Tuning a minibinder against a Brachyspira PEGA domain protein

The surface covered by this binder lies on a PEGA domain-containing protein from Brachyspira pilosicoli, and it has two parts. One is a helical stretch near the start of the chain, lined with aromatic and aliphatic side chains among some polar ones. The other is a neighbouring patch of strand and loops, where lysines and glutamines mix with isoleucine and tyrosine.

Target sequence: MNFYNTLCNNNETQKVVDYVKARGTIYKLTINTTPENAEVVLNGIKQKQGYYKDKDVINYSVSAEGYTTKTGSVTMGAAEKTETITLEAVNKVK

Starting binder, 82 residues: SQLQLAMLALMILISTGVEEAEKVPEKNKKKAEKEIQKAFNKAAKEILKALEKGEATAKTLQKIVSNFVKQLSKIVKKYLNQ

This is the structural model for those sequences.
Amino acid sequence: MNFYNTLCNNNETQKVVDYVKARGTIYKLTINTTPENAEVVLNGIKQKQGYYKDKDVINYSVSAEGYTTKTGSVTMGAAEKTETITLEAVNKVK
Amino acid sequence: SQLQLAMLALMILISTGVEEAEKVPEKNKKKAEKEIQKAFNKAAKEILKALEKGEATAKTLQKIVSNFVKQLSKIVKKYLNQ
């Protein structure tokens, strides 16, 4: 999503992120998906990235047209985390 | 914590801005995105100021988000009618 990246990389966004990182122990969670265009919801908010504290539990839902929705959770540690979620196509057209 | 609340508010601004921009017809989408980004910048600056003052409470951040959503609604409505 081009506009999503525009807002994430926005100078004002980065100022807030920098301020918070300098004063707290928060860690980035990134969700990579297959298919790449899947929608990711983290704790009820549509986003592929979020910032969380050690031991935070993040509930995810990943969905795309033609694929079975996958849900689950991630527990943050004291480090950045990248999760890869691969959806399985709905095999009912055959 | 105020730090975590501010990050949540920021992520809500981003996801809502993208969501509302998707409602705008393609011919006007870039114009709408430009206006949405201006509204976003204002709200993000307010979040930072609240953090700097130690006032990034749930109430303050909800007000910032609410004002942003109101601005988005006006922007989207403007470009649906063109």
């Amino acid at each position: 999503m081009n506009f999503y990246n525009t807002l994430c990389n926005n100078n004002e966004t980065q100022k807030v992120v920098d301020y918070v990182k300098a004063r707290g122990t928060i860690y980035k969670l990134t969700i990579n998906t297959t298919p790449e265009n899947a929608e990711v919801v983290l704790n009820g908010i549509k986003q592929k990235q979020g910032y969380y504290k050690d031991k935070d539990v993040i509930n995810y839902s990943v969905s795309a047209e033609g694929y079975t929705t996958k849900t689950g959770s991630v527990t943050m540690g004291a480090a950045e985390k990248t999760e890869t979620i691969t959806l399985e196509a709905v095999n009912k057209v055959k | 914590s105020q730090l975590q609340l501010a990050m949540l508010a920021l992520m809500i601004l981003i996801s809502t801005g993208v969501e509302e921009a998707e409602k705008v017809p393609e011919k006007n989408k870039k114009k709408a995105e430009k206006e949405i980004q201006k509204a976003f910048n204002k709200a993000a600056k307010e979040i930072l100021k609240a953090l700097e003052k130690g006032e990034a409470t749930a109430k303050t951040l909800q007000k910032i988000v609410s004002n942003f959503v109101k601005q988005l609604s006006k922007i989207v409505k403007k470009y649906l009618n063109q």

At the start, the binder's first helix ran along the target's helical stretch from F3 to R23 and reached across to target I45, K46, Q47, Y51 and K53. Its second helix lay against target residues including F3, N10, E12 and Y19. All structures and outcomes here came from computation, and none was measured in an experiment. Each trial made mutations in the working design, meaning the best binder up to that point.

1. The binder bearing M7->Q + V18->Y was predicted to engage the target far less tightly than the starting design did. In the first helix, M7 had nestled against target V17, V20 and Y51, and V18 against target F3 and Y4. The variant could not be placed reliably, so its contacts were unknown. A polar amide in a greasy site or a bulky ring in place of valine could each have been responsible.

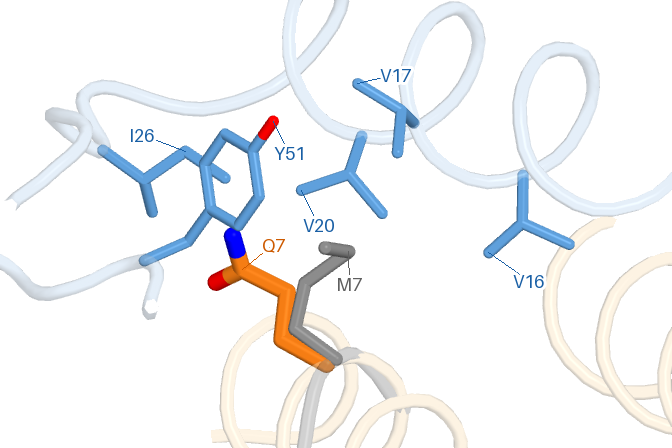
M7->Q, with the variant laid onto the earlier pose, showing the old side chain in gray, the new one in orange, and target V16, V17, V20, I26 and Y51 in blue. Here and below, any dashes link polar atoms that lie close in one sampled model; only those that persist from model to model count as bonds in the text.

2. Relative to the working design, M11->Q made the modelled interaction neither clearly stronger nor weaker. M11, in the first helix, had rested on target Q47. Glutamine kept that contact, touched target G50 and hydrogen bonded to the backbone of target Y51, while binder Q4 lost its hydrogen bond to target D56. The position evidently accepted a neutral polar side chain, but the starting design stayed in place.

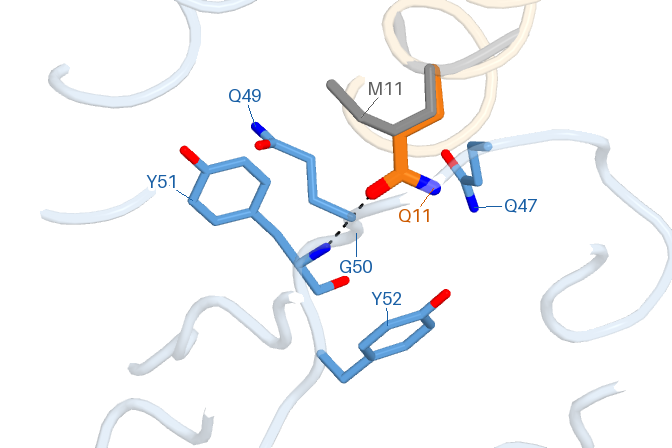
M11->Q beside target Q47, G50 and Y51.

3. In the presence of M7->Q + A44->L, predicted binding appeared greatly diminished. M7 had faced target V17, V20 and Y51, and the small A44 of the second helix had sat against target E12. Again no dependable binding arrangement emerged. The mutation shared with trial 1 cast suspicion on glutamine at position 7, although leucine might also have crowded position 44.

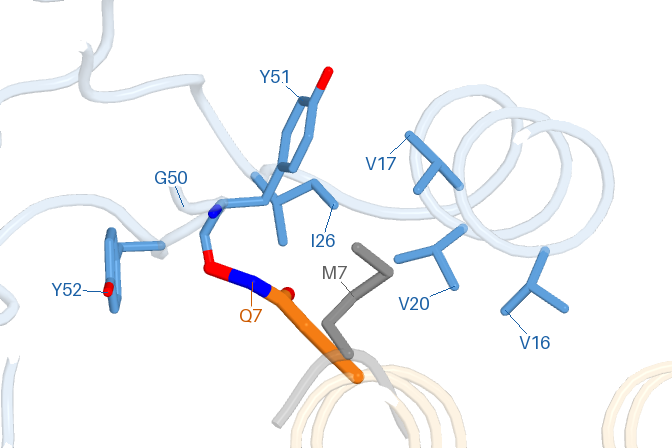
M7->Q among target V16, V17, V20, I26 and Y51.

4. The Q4->M + M11->Q variant was predicted to bind more strongly, and it became the working design. Near the start of the first helix, Q4 had touched target K53 and hydrogen bonded to target D56. Methionine gave up that bond, kept K53 and reached target I26. Q11 repeated its bond to the target Y51 backbone, and binder E19 gained a salt bridge with target K46. Since M11->Q alone had changed little, the gain probably came from methionine's added hydrophobic contact, by itself or in concert with Q11.

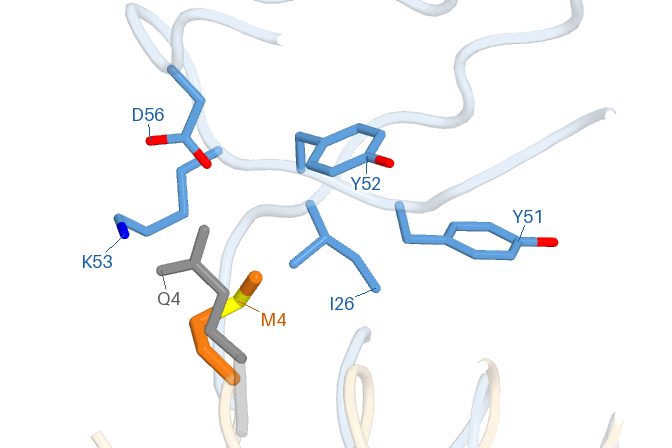
Q4->M near target I26, K53 and D56.

5. Incorporating L10->S + E33->N reduced the computed affinity. L10 had lain against target T13 and V16 from the middle of the first helix, whereas serine only grazed V16. In the second helix, N33 met target F3 as glutamate had. Losing the leucine's nonpolar bulk seemed the likelier cause, though the two mutations were not separated.

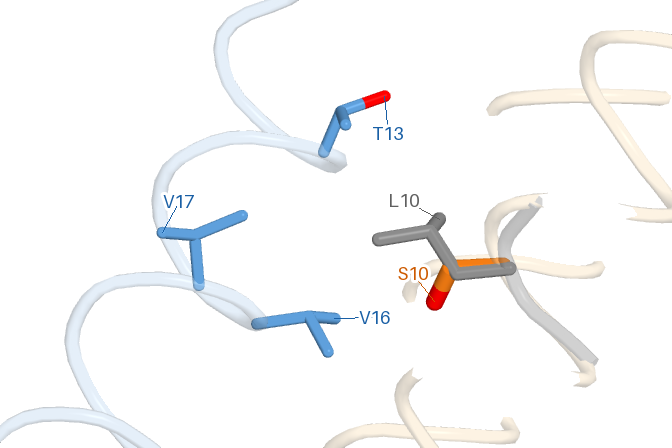
L10->S facing target T13, V16 and V17.

6. The binder bearing M7->E + S15->A was predicted to engage the target far less tightly than the working design did. M7 had been surrounded by target V17, V20, I26 and Y51, and S15, further along the first helix, had hydrogen bonded to the backbone of target K46. The variant's placement was too uncertain to read. Burying a carboxylate among hydrophobic groups would be costly, and alanine also lacked the hydroxyl for serine's bond.

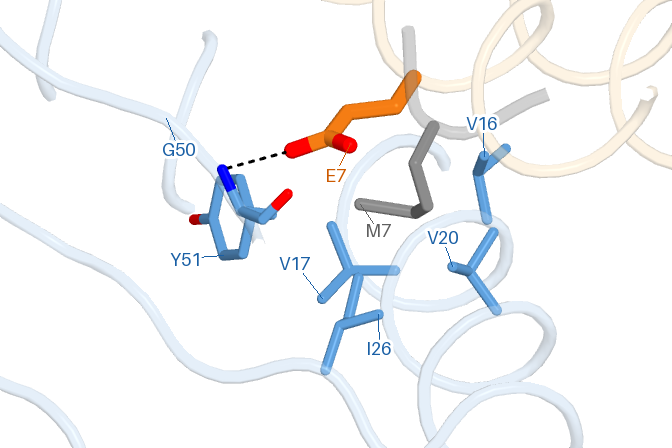
M7->E among target V17, V20, I26 and Y51.

7. Relative to the working design, Q11->R made the predicted interaction weaker. Glutamine had fitted against target Q47 and G50 and bonded to the Y51 backbone, but arginine merely brushed target Y52. Binder S15 and E19 also lost their hold on target K46. The longer, positively charged side chain probably suited this spot poorly and unsettled the contacts with the nearby loop.

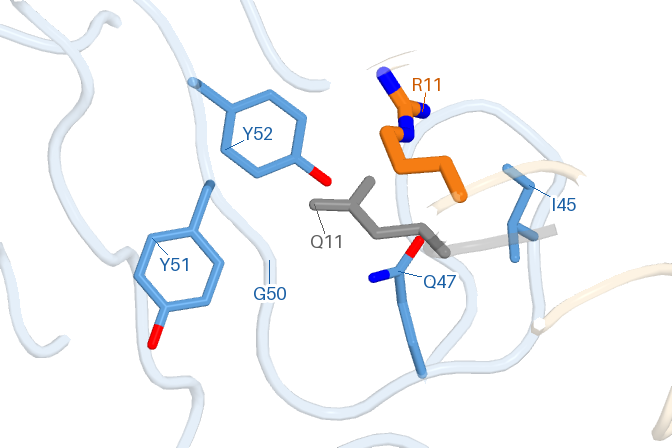
Q11->R beside target Q47, G50, Y51 and Y52.

8. With L3->E + A44->E present, modelled binding appeared sharply diminished. L3 had leaned on target V20 and R23, and glutamate kept V20 while forming a salt bridge with R23. E44 added hydrogen bonds to target N10 and T13 but, like the alanine before it, lay against the acidic target E12. Binder M4 also slipped off target I26. Charge repulsion and the cost of stripping water from the glutamates may have outweighed the new polar bonds.

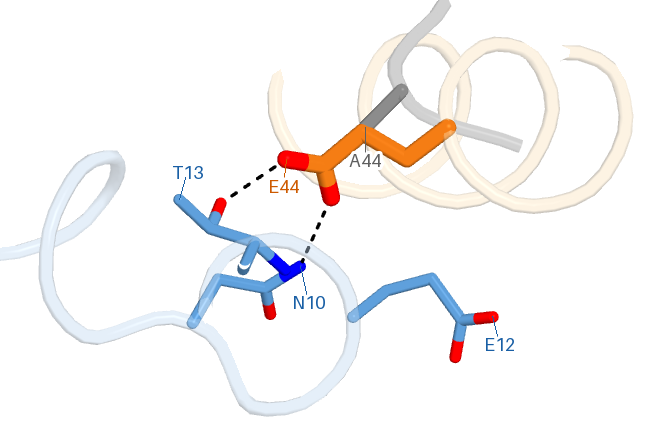
A44->E next to target N10, E12 and T13.

9. The L3->W + I12->M variant was expected to bind less strongly. Both sites lay in the first helix. Tryptophan kept leucine's contacts with target V20 and R23 and extended to G24, while methionine touched target I45 as isoleucine had. Binder M4, however, lost target I26. The large ring may have shifted that end of the helix, but neither mutation was tested alone.

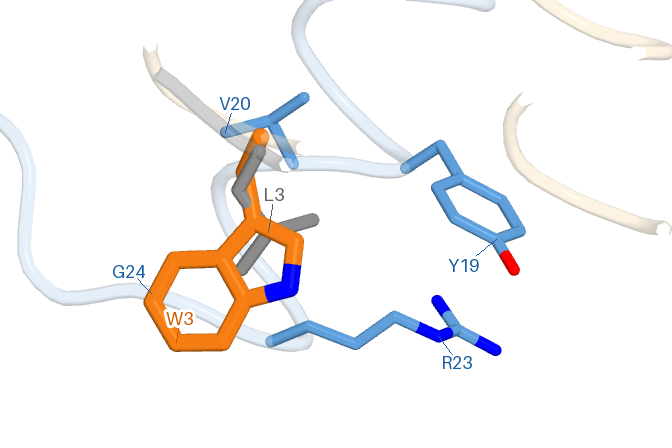
L3->W near target Y19, V20, R23 and G24.

10. Incorporating I14->W + S15->W greatly reduced the predicted affinity. I14 had fitted against target Y4, L7 and C8. Tryptophan there left Y4, reached target Y51 and hydrogen bonded to target T13. W15 lay against target K46 without serine's backbone bond. Adjacent bulky rings on the first helix plausibly kept the binder from seating closely, consistent with binder I47 losing touch with target V16.

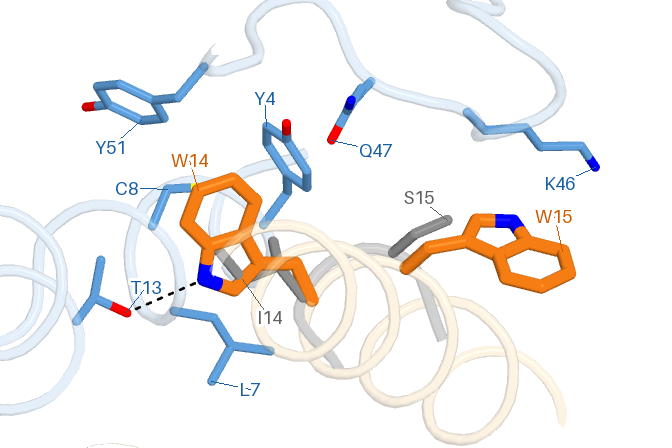
I14->W + S15->W with target Y4, L7, C8, T13, K46 and Y51.

11. The binder bearing M7->K was predicted to engage the target far less tightly than the working design did. Methionine's contacts with target V17, V20, I26 and Y51 gave way to a complex with no trustworthy arrangement. This time position 7 had changed alone. Together with the glutamine and glutamate variants, the result suggested that this hydrophobic pocket had little tolerance for a polar or charged group.

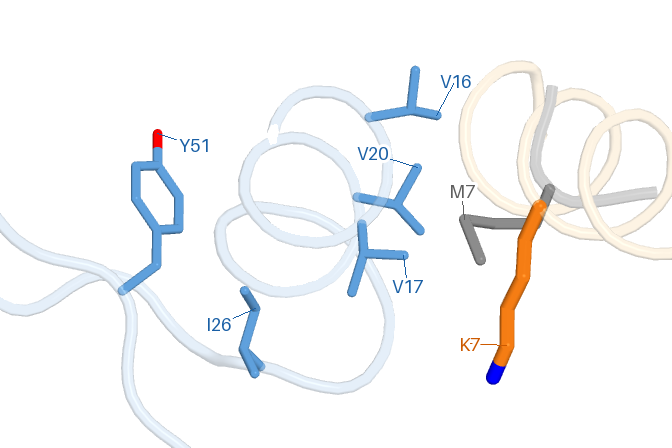
M7->K among target V17, V20, I26 and Y51.

12. Relative to the working design, M7->L + L51->K made the computed interaction weaker. Leucine at position 7 kept target V17, V20 and I26 but no longer reached target Y51. In the second helix, K51 preserved both the contact and the backbone hydrogen bond with target Y19. Leucine's shape or lysine's charge could have been at fault, and the contacts did not settle which.

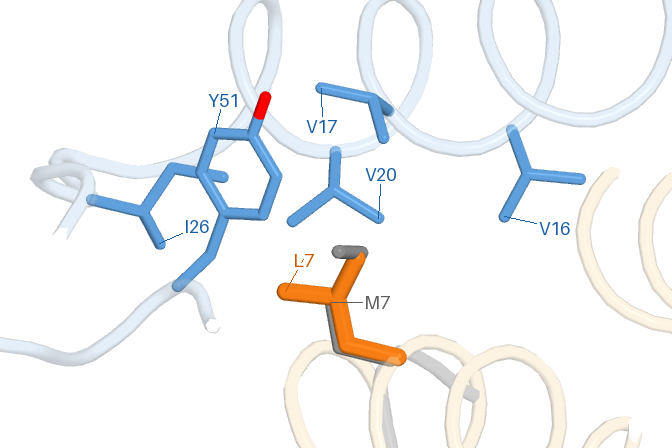
M7->L among target V17, V20, I26 and Y51.

13. In the presence of F68->H, predicted binding appeared essentially unaffected. The residue belonged to the binder's third helix, and neither phenylalanine nor histidine made lasting contact with the target, which probably explained the indifference. The mutation was not carried forward.

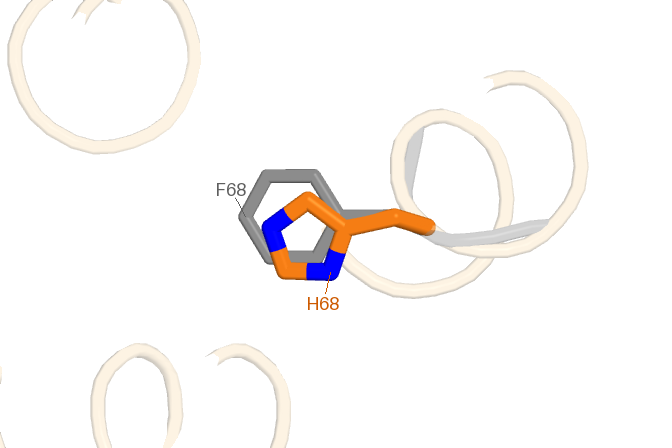
F68->H, with no target residue near enough to be drawn.

14. The K45->R variant was predicted to bind about as strongly as the working design. K45, in the second helix, had rested against target E12, and arginine added a salt bridge to that contact. Such a pairing must compete with water, which may be why it brought no clear benefit. Lysine was retained.

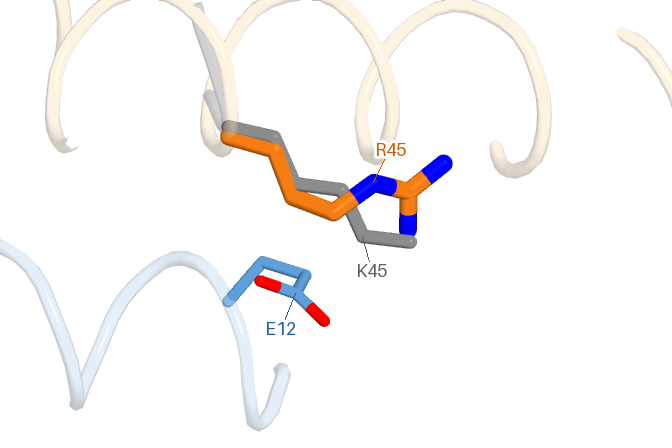
K45->R opposite target E12.

15. Incorporating M7->I boosted the predicted affinity, and the mutation joined M4 and Q11 in the working design. Isoleucine held target V17, V20 and I26 and let go of target Y51, while binder L3 gained contact with target Y19. Its compact, less flexible side chain may have fitted the pocket more snugly than methionine. Leucine had touched the same residues in trial 12, so the contact partners alone did not explain the gain. Branching close to the backbone may have mattered, or L51->K may have masked a benefit from leucine.

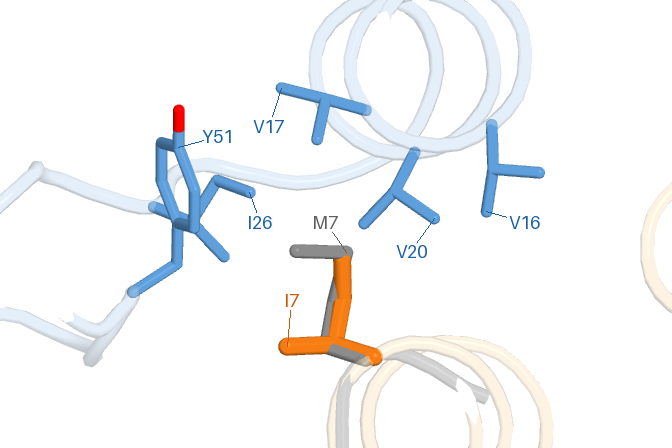
M7->I among target V17, V20, I26 and Y51.

16. The binder bearing L72->I was modelled as engaging the target about as tightly as the new working design did. Neither side chain at this third-helix position consistently reached the target. Elsewhere, binder I12 picked up target I45 and binder Q37 picked up target L7, without evident benefit, and the mutation was left behind.

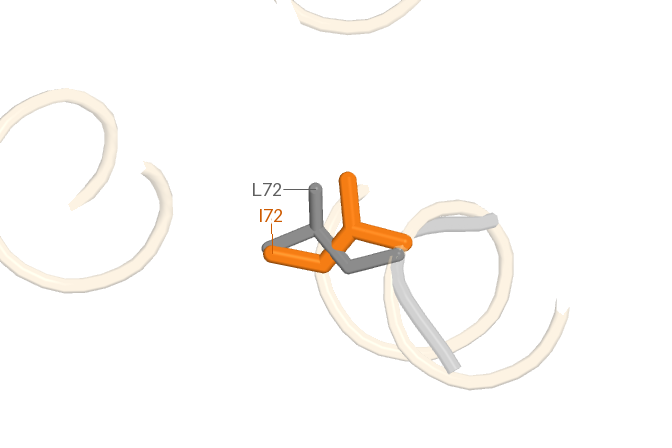
L72->I, with no target residue close enough to appear.

17. Relative to the working design, I36->P left the predicted interaction about the same. Proline touched target F3 as isoleucine had, although binder E33 lost its contact with that ring. Proline usually strains a helix because it cannot donate a backbone hydrogen bond, so its tolerance in the second helix was surprising and not explained by the contacts. Isoleucine stayed.

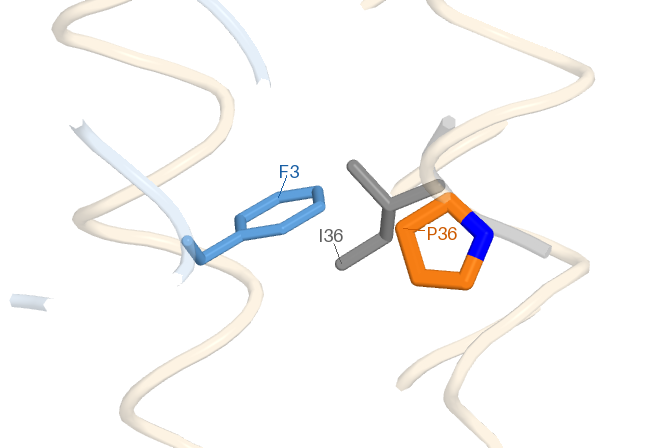
I36->P beside target F3.

18. With E33->M present, computed binding appeared largely unchanged. Both glutamate and methionine lay against target F3 from the second helix. A more hydrophobic neighbour might have suited the ring, but it found no new partner, suggesting a peripheral position with loose requirements. The working design kept E33.

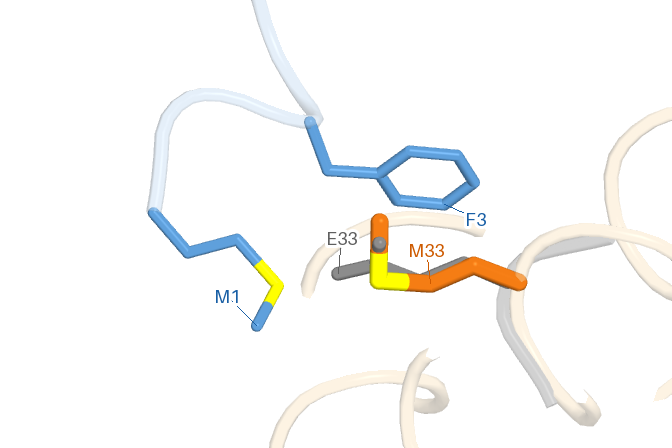
E33->M near target M1 and F3.

19. The L3->E + Q11->M variant was predicted to bind less strongly. L3 had covered target Y19, V20 and R23, whereas glutamate kept V20, formed a salt bridge with R23 and lost Y19. Methionine at position 11 touched target Q47 and G50 but could not replace glutamine's bond to the target Y51 backbone. Either loss could have contributed, though the even exchange of methionine and glutamine in trial 2 pointed tentatively toward L3->E.

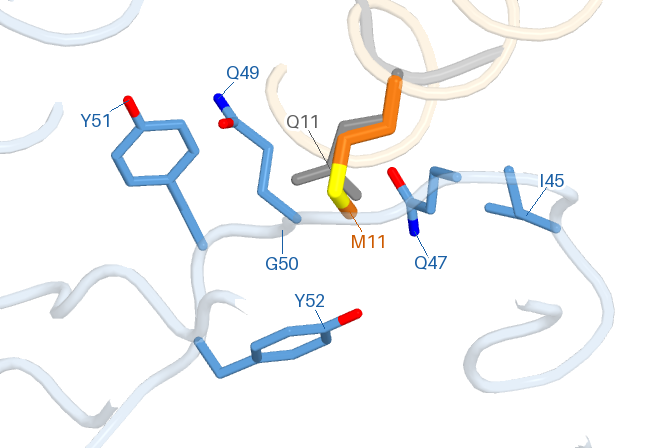
Q11->M beside target Q47, G50 and Y51.

The best design overall was the one from trial 15. It carried Q4->M + M7->I + M11->Q, had a confidently modelled interface, and was predicted to bind far more strongly than the starting binder.

Final sequence: SQLMLAILALQILISTGVEEAEKVPEKNKKKAEKEIQKAFNKAAKEILKALEKGEATAKTLQKIVSNFVKQLSKIVKKYLNQ

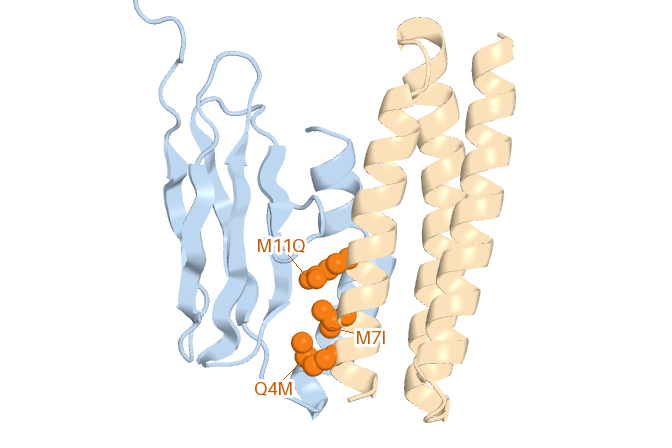
The whole final complex, with the target in pale blue, the binder in pale orange and the side chains that differ from the start as orange spheres.

The predictions favored a binder whose first helix laid a row of medium-sized hydrophobic side chains along the target. Binder position 7 had the clearest preference, with isoleucine doing best against target V17, V20 and I26, and methionine at position 4 extended that contact around I26. Leucines at positions 3 and 10 and isoleucine at 14 also seemed worth keeping, although they were only changed in paired mutations. Toward the target's strand and loops, the favored design used glutamine at 11 and serine at 15 to bond to the backbone, with E19 paired to target K46. Methionine at 11 had served about equally well in the starting design.

The second helix covered the target from F3 to Y19 and gained nothing from the changes tried at binder positions 33, 36 and 45, nor did the third helix at 68 and 72. Above all, the predictions disfavored polar or charged residues at position 7, and they also went against arginine at 11. With less certainty about individual blame, they argued against serine at 10, tryptophan at 3, 14 or 15, and glutamate at 3 or 44, even where these offered new hydrogen bonds or salt bridges.